The binder covered a largely hydrophobic surface on an HTH MerR-type domain-containing protein from Enterococcus. Target helices formed much of that surface, with a sheet of strands alongside and charged residues around the rim. All structures and outcomes described here were computed, and none was measured in an experiment.

Target sequence: MKNDTVKQLLESDDLLVGISELSKVTGVSPRQIRYWEQKGYIESTGEKNGNRKFKLPMVIKVEIIKHFLDEGYTLTAAVEKAQKRQKNIHQAKLLLRGIVKEIQQIDDQYTVIHLDDFSNKDGFYLIRDNKTNQTTYQIIEEKTEITIDLIGKWFEISEK

Starting binder sequence: SILSEPILTLRIIALTLKVVALNLLNRMDDDGDDEKKEKRKLAKELFNAAGAFDDPKEMVKEQKRKEEAAAAQ

The starting design was a 73-residue minibinder with two helices. The first lay along the target's helical surface, and the second reached the strands. Each mutant was compared with the parent, meaning the best design up to that point.

Glu38→Leu replaced a residue in the binder's second helix that had no consistent contact with the target. The prediction was essentially unchanged, and the mutation was not kept. Leucine found no partner either, so the swap from charged to hydrophobic probably fell outside the interface.

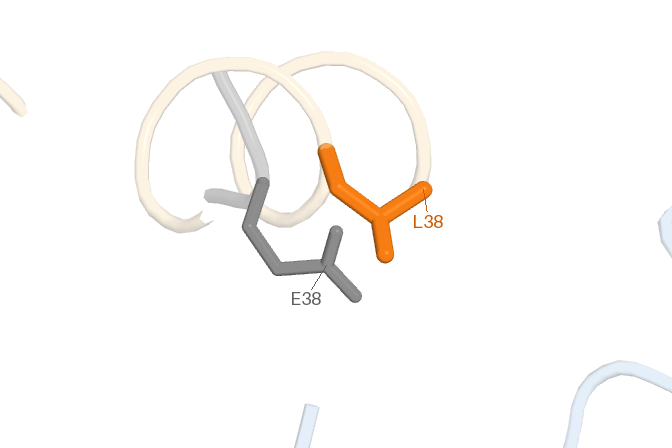
Glu38→Leu, with the old binder overlaid on the new pose, the old side chain gray and the new one orange; target residues, blue in these close-ups, are too distant to appear. Dashes in these pictures mark polar contacts in a single prediction; the text follows the consensus of the predictions, so the two can differ.

Leu8→Trp enlarged a first-helix side chain that rested on the target's Ile64 and His67. This mutant came out level with the parent and was set aside. Tryptophan kept the same partners, and the binder's Ile2 and Leu3 reached target Phe124, but the salt bridges to target Arg85 and Asp70 disappeared. The site seemed to accept a large ring, with gains and losses perhaps cancelling.

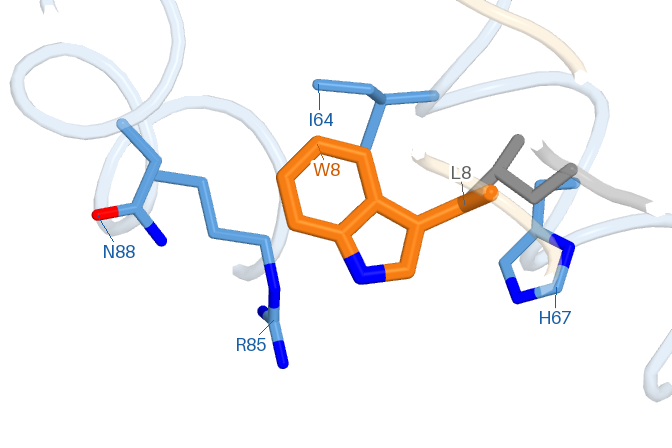
Leu8→Trp beside the target's Ile64, His67, Arg85 and Asn88.

Glu45→Asp shortened an acidic second-helix residue that only grazed target Gln105. The modelled interface held steady, and the parent stayed. Aspartate brushed the target's Gln105, Thr111, Arg128 and Asn130, apparently too lightly to matter.

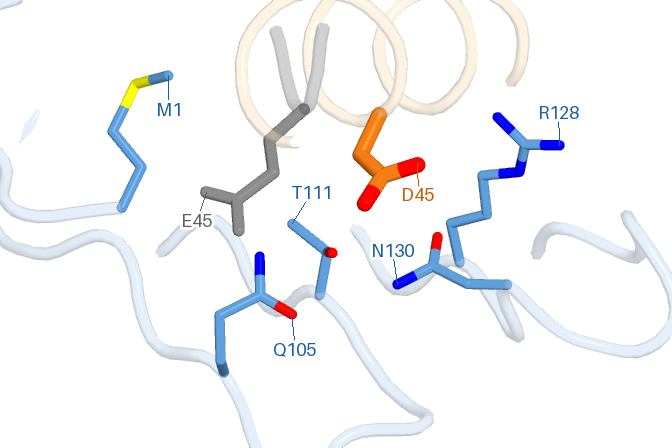
Glu45→Asp with target Met1, Gln105, Thr111, Arg128 and Asn130.

Ala52→Ser added a hydroxyl where the second helix skimmed Thr135 on a target strand. The prediction hardly moved, so alanine remained. Serine sat more closely against Thr135, suggesting room for a small polar group but little reward for it.

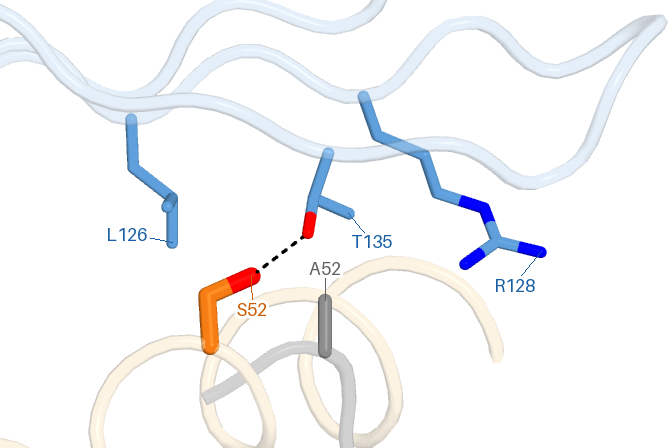
Ala52→Ser near the target's Leu126, Arg128 and Thr135.

Leu46→Lys put a charge on a second-helix position that lay against target Ile103. The mutant came out far behind in the prediction and was dropped. It could not be placed reliably on the target. A likely reason was the cost of taking a charged amino group out of water and setting it against a hydrocarbon side chain.

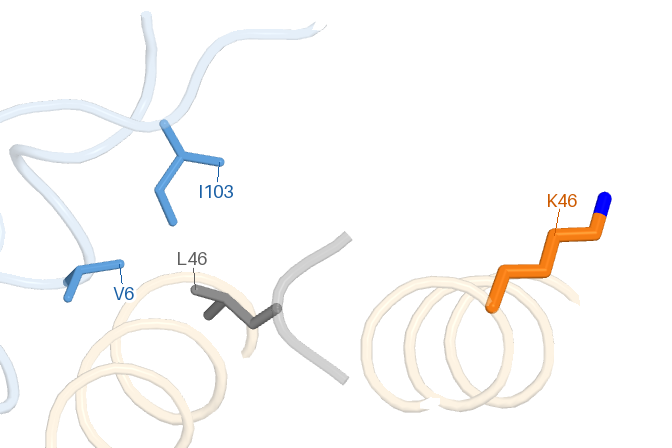
Leu46→Lys, overlaid on the parent's pose, with target Val6 and Ile103.

Leu8→Glu placed an acid at the first-helix position touching target Ile64 and His67. The modelled interface deteriorated, and leucine was retained. The binder's placement became uncertain, leaving no new contacts to interpret. Since leucine and tryptophan both served here, nonpolar character probably mattered more than exact size.

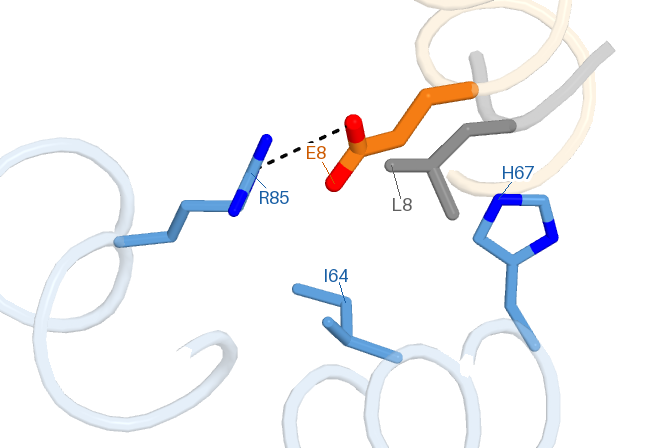
Leu8→Glu beside the target's Ile64, His67 and Arg85.

Leu15→Phe changed a first-helix residue nestled among the target's Val25, Val59, Ile60 and Glu63. It came out behind in the prediction and was discarded. No dependable pose emerged, possibly because the rigid ring was too bulky for the hollow that leucine occupied.

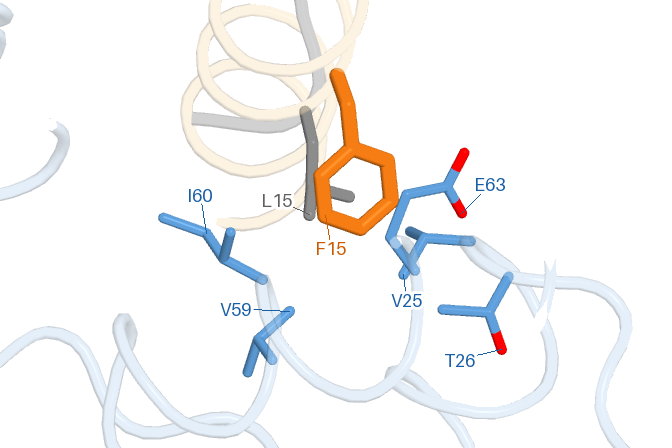
Leu15→Phe among target Val25, Thr26, Val59, Ile60 and Glu63.

Val20→Ile added a carbon to a first-helix side chain touching the target's Val6, Leu10 and Leu15. The modelled interface improved, and this mutant became the parent. Isoleucine kept Val6 and Leu10 while exchanging target Leu15 for Leu9. Valine had also reached Leu9 in earlier mutants without benefit, so the gain more plausibly came from filling this hydrophobic patch better than from that particular contact.

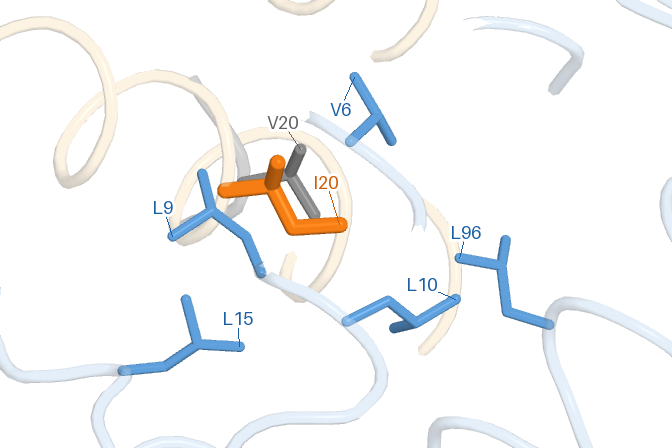
Val20→Ile with the target's Val6, Leu9, Leu10, Leu15 and Leu96.

Leu15→Val shrank the binder residue seated among target Val25, Val59, Ile60 and Glu63. The prediction put it on a par with the parent, and it was not adopted. Valine held only Glu63, but the binder's Val19 picked up target Val59, and binder Arg11 no longer lay near the like-charged target Lys66. These adjustments may have compensated. Taken with the phenylalanine mutant, this suggested that the hollow tolerated underfilling better than crowding.

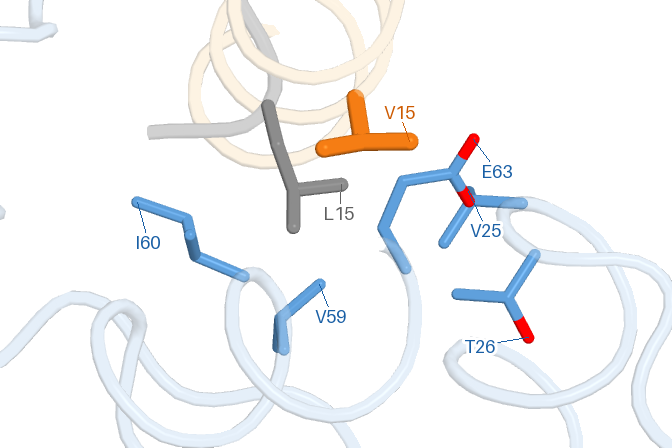
Leu15→Val among target Val25, Thr26, Val59, Ile60 and Glu63.

Asp54→Tyr replaced a second-helix acid that formed a salt bridge with target Arg128. The modelled interface deteriorated sharply, and the parent stood. The binder shifted, leaving tyrosine in faint contact with target Glu63, while hydrogen bonds appeared to target Thr136 and the Tyr137 backbone. Losing the charge pair may have unseated the helix, although the added bulk could also have contributed.

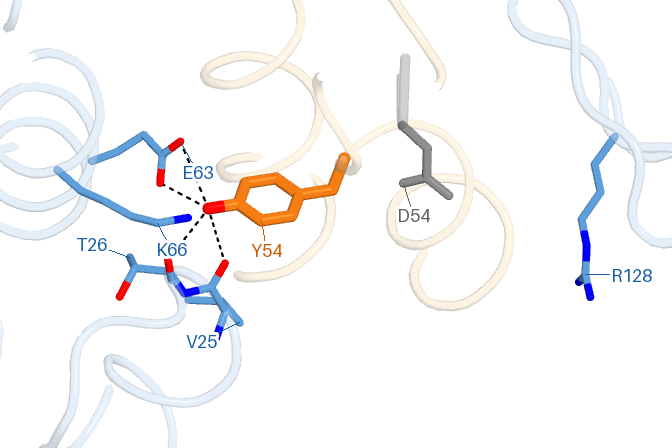
Asp54→Tyr with the target's Val25, Thr26, Glu63, Lys66 and Arg128.

Leu24→Met gave a longer, unbranched side chain to a position late in the first helix that leaned on target Leu9. This mutant fell far behind in the prediction and was rejected. Methionine kept Leu9 and added target Thr5, so the contacts did not explain the loss. Leucine's branched shape may have mattered to the local fit.

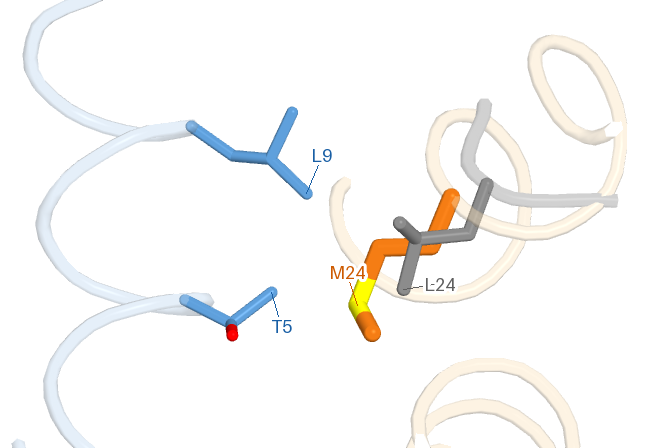
Leu24→Met beside target Thr5 and Leu9.

Leu24→Glu introduced a charge at the same contact with target Leu9. Here too the modelled interface deteriorated greatly, and leucine stayed. Glutamate still touched Leu9, but binder Arg27 lost both that residue and its hydrogen bond to the target's Asp14 backbone, and binder Val19 left target Val17. A carboxylate probably suited this nonpolar spot poorly, though the methionine result showed that hydrophobicity alone was insufficient.

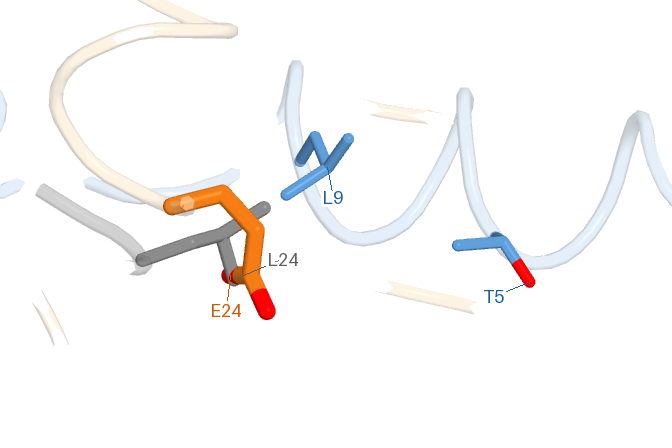
Leu24→Glu beside target Thr5 and Leu9.

Ala52→Pro altered the second helix where it lightly met the target's Ile113, Leu126, Arg128, Thr135 and Tyr137. The prediction placed the mutant well behind, and it went no further. Proline made no lasting contact, the pose moved, and target His67, Leu9 and Tyr137 each lost a binder partner. Because serine had been tolerated, the likely cause was backbone distortion: proline lacks the amide hydrogen that a helix uses for its internal bonding.

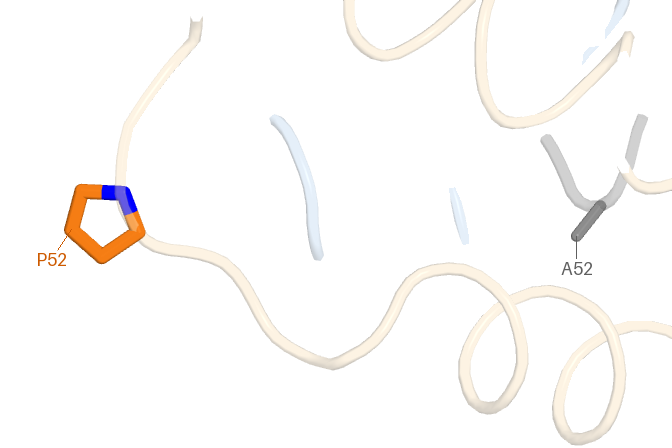
Ala52→Pro, with the old binder overlaid on the new pose and no target residue near enough to draw.

Pro56→Met changed a second-helix residue that had no regular partner on the target. The mutant came out far ahead in the prediction and became the parent. Methionine lay across Phe124 and Leu126 on the target's strands. Nearby, binder Phe53 gained target Val100, Ala52 settled against Arg128, and Asp55 formed a hydrogen bond with Thr135. Covering the hydrophobic sheet probably helped, and removing proline may also have let the helix seat better; this mutant could not separate the two effects.

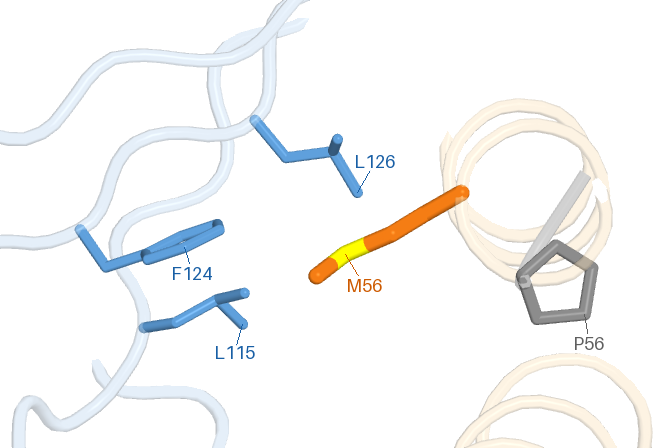
Pro56→Met with the target's Leu115, Phe124 and Leu126.

Glu45→Asn removed the charge from a binder residue that now rested on target Gln105. The predicted difference was negligible, and glutamate was kept. Asparagine made the same contact. Together with the aspartate mutant, this implied that neither length nor charge was critical at this polar edge.

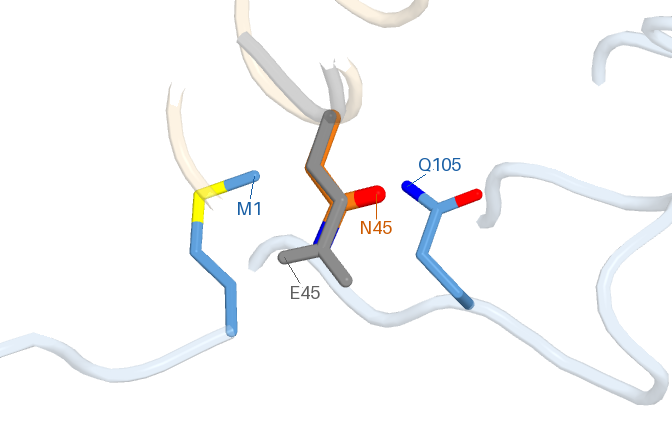
Glu45→Asn near target Met1 and Gln105.

Phe53→His changed the second-helix ring that sat among the target's Val100, Ile113, Leu115 and Leu126. The modelled interface deteriorated, so phenylalanine remained. Histidine left that cluster and merely skirted target Arg128 and Asn130, while binder Leu17 lost target Leu96 and Ala52 lost Arg128. The smaller, polar ring was presumably a poor match for such an aliphatic pocket.

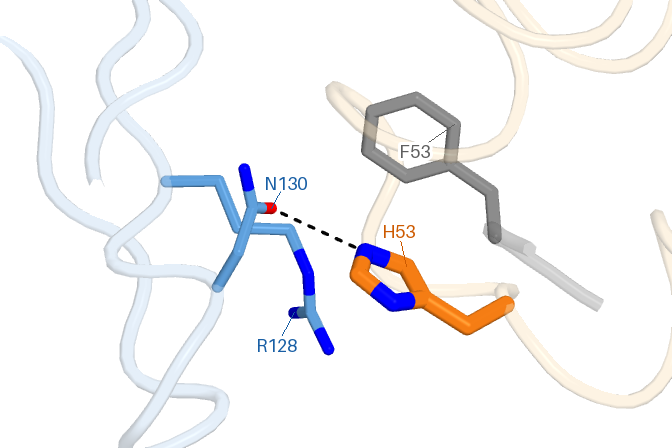
Phe53→His, with the old binder overlaid on the new pose, near target Arg128 and Asn130.

Met56→Phe put an aromatic ring at the binder position covering target Phe124 and Leu126. Mutant and parent came out about even in the prediction, and methionine was retained. Phenylalanine kept both partners and added target Tyr137, while binder Leu3 reached target Phe118. Either large nonpolar side chain seemed to cover the patch adequately.

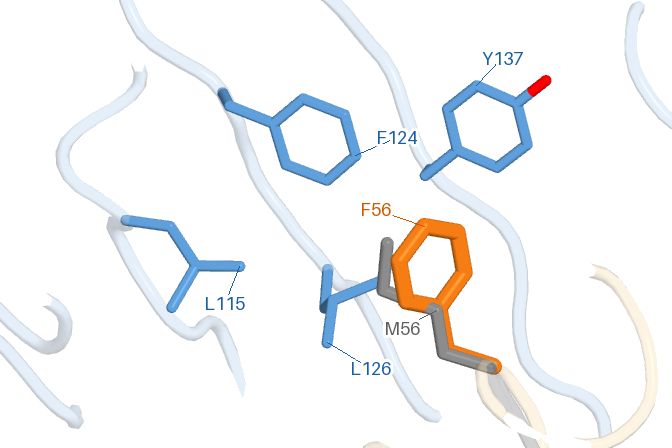
Met56→Phe with the target's Leu115, Phe124, Leu126 and Tyr137.

The best design overall carried Val20→Ile and Pro56→Met. It came out far ahead of the starting design in the prediction, with a confidently modelled interface.

Final binder sequence: SILSEPILTLRIIALTLKVIALNLLNRMDDDGDDEKKEKRKLAKELFNAAGAFDDMKEMVKEQKRKEEAAAAQ

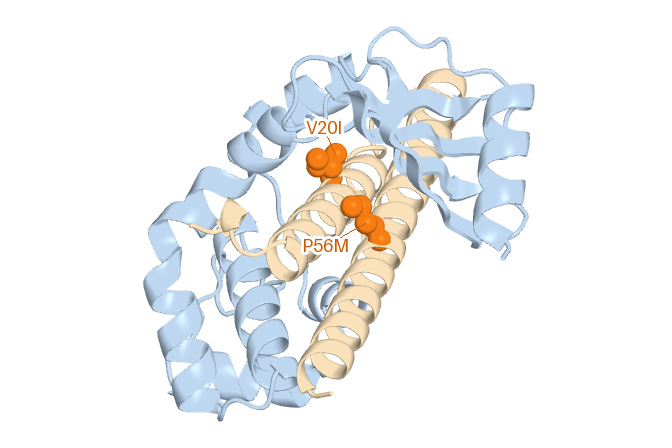
The final complex, with the target pale blue, the binder pale orange and the side chains that differ from the start shown as orange spheres.

The predictions favored a binder that covered both the helices and the sheet of this target with well-fitted hydrophobic side chains. On the binder's first helix, that meant leucine or tryptophan at position 8 against target Ile64 and His67, leucine or valine at 15 facing the hollow by Val59 and Ile60, isoleucine at 20 against Val6 and Leu10, and leucine at 24 against Leu9. On the second helix, it meant leucine at 46, a small residue at 52, phenylalanine at 53 in the pocket around target Ile113 and Leu115, and methionine or phenylalanine at 56 over Phe124 and Leu126.

An acid near target Arg128 also appeared useful, supplied by binder Asp54 earlier and by Asp55 in the final model. Binder Arg11 paired with target Glu63 and Asp70, though it was never mutated. Binder positions 38 and 45 were indifferent to the substitutions tried. The predictions disfavored charges at binder positions 8, 24 and 46, an aromatic ring at 15, methionine at 24, histidine at 53, tyrosine at 54, and proline where the second helix met the sheet.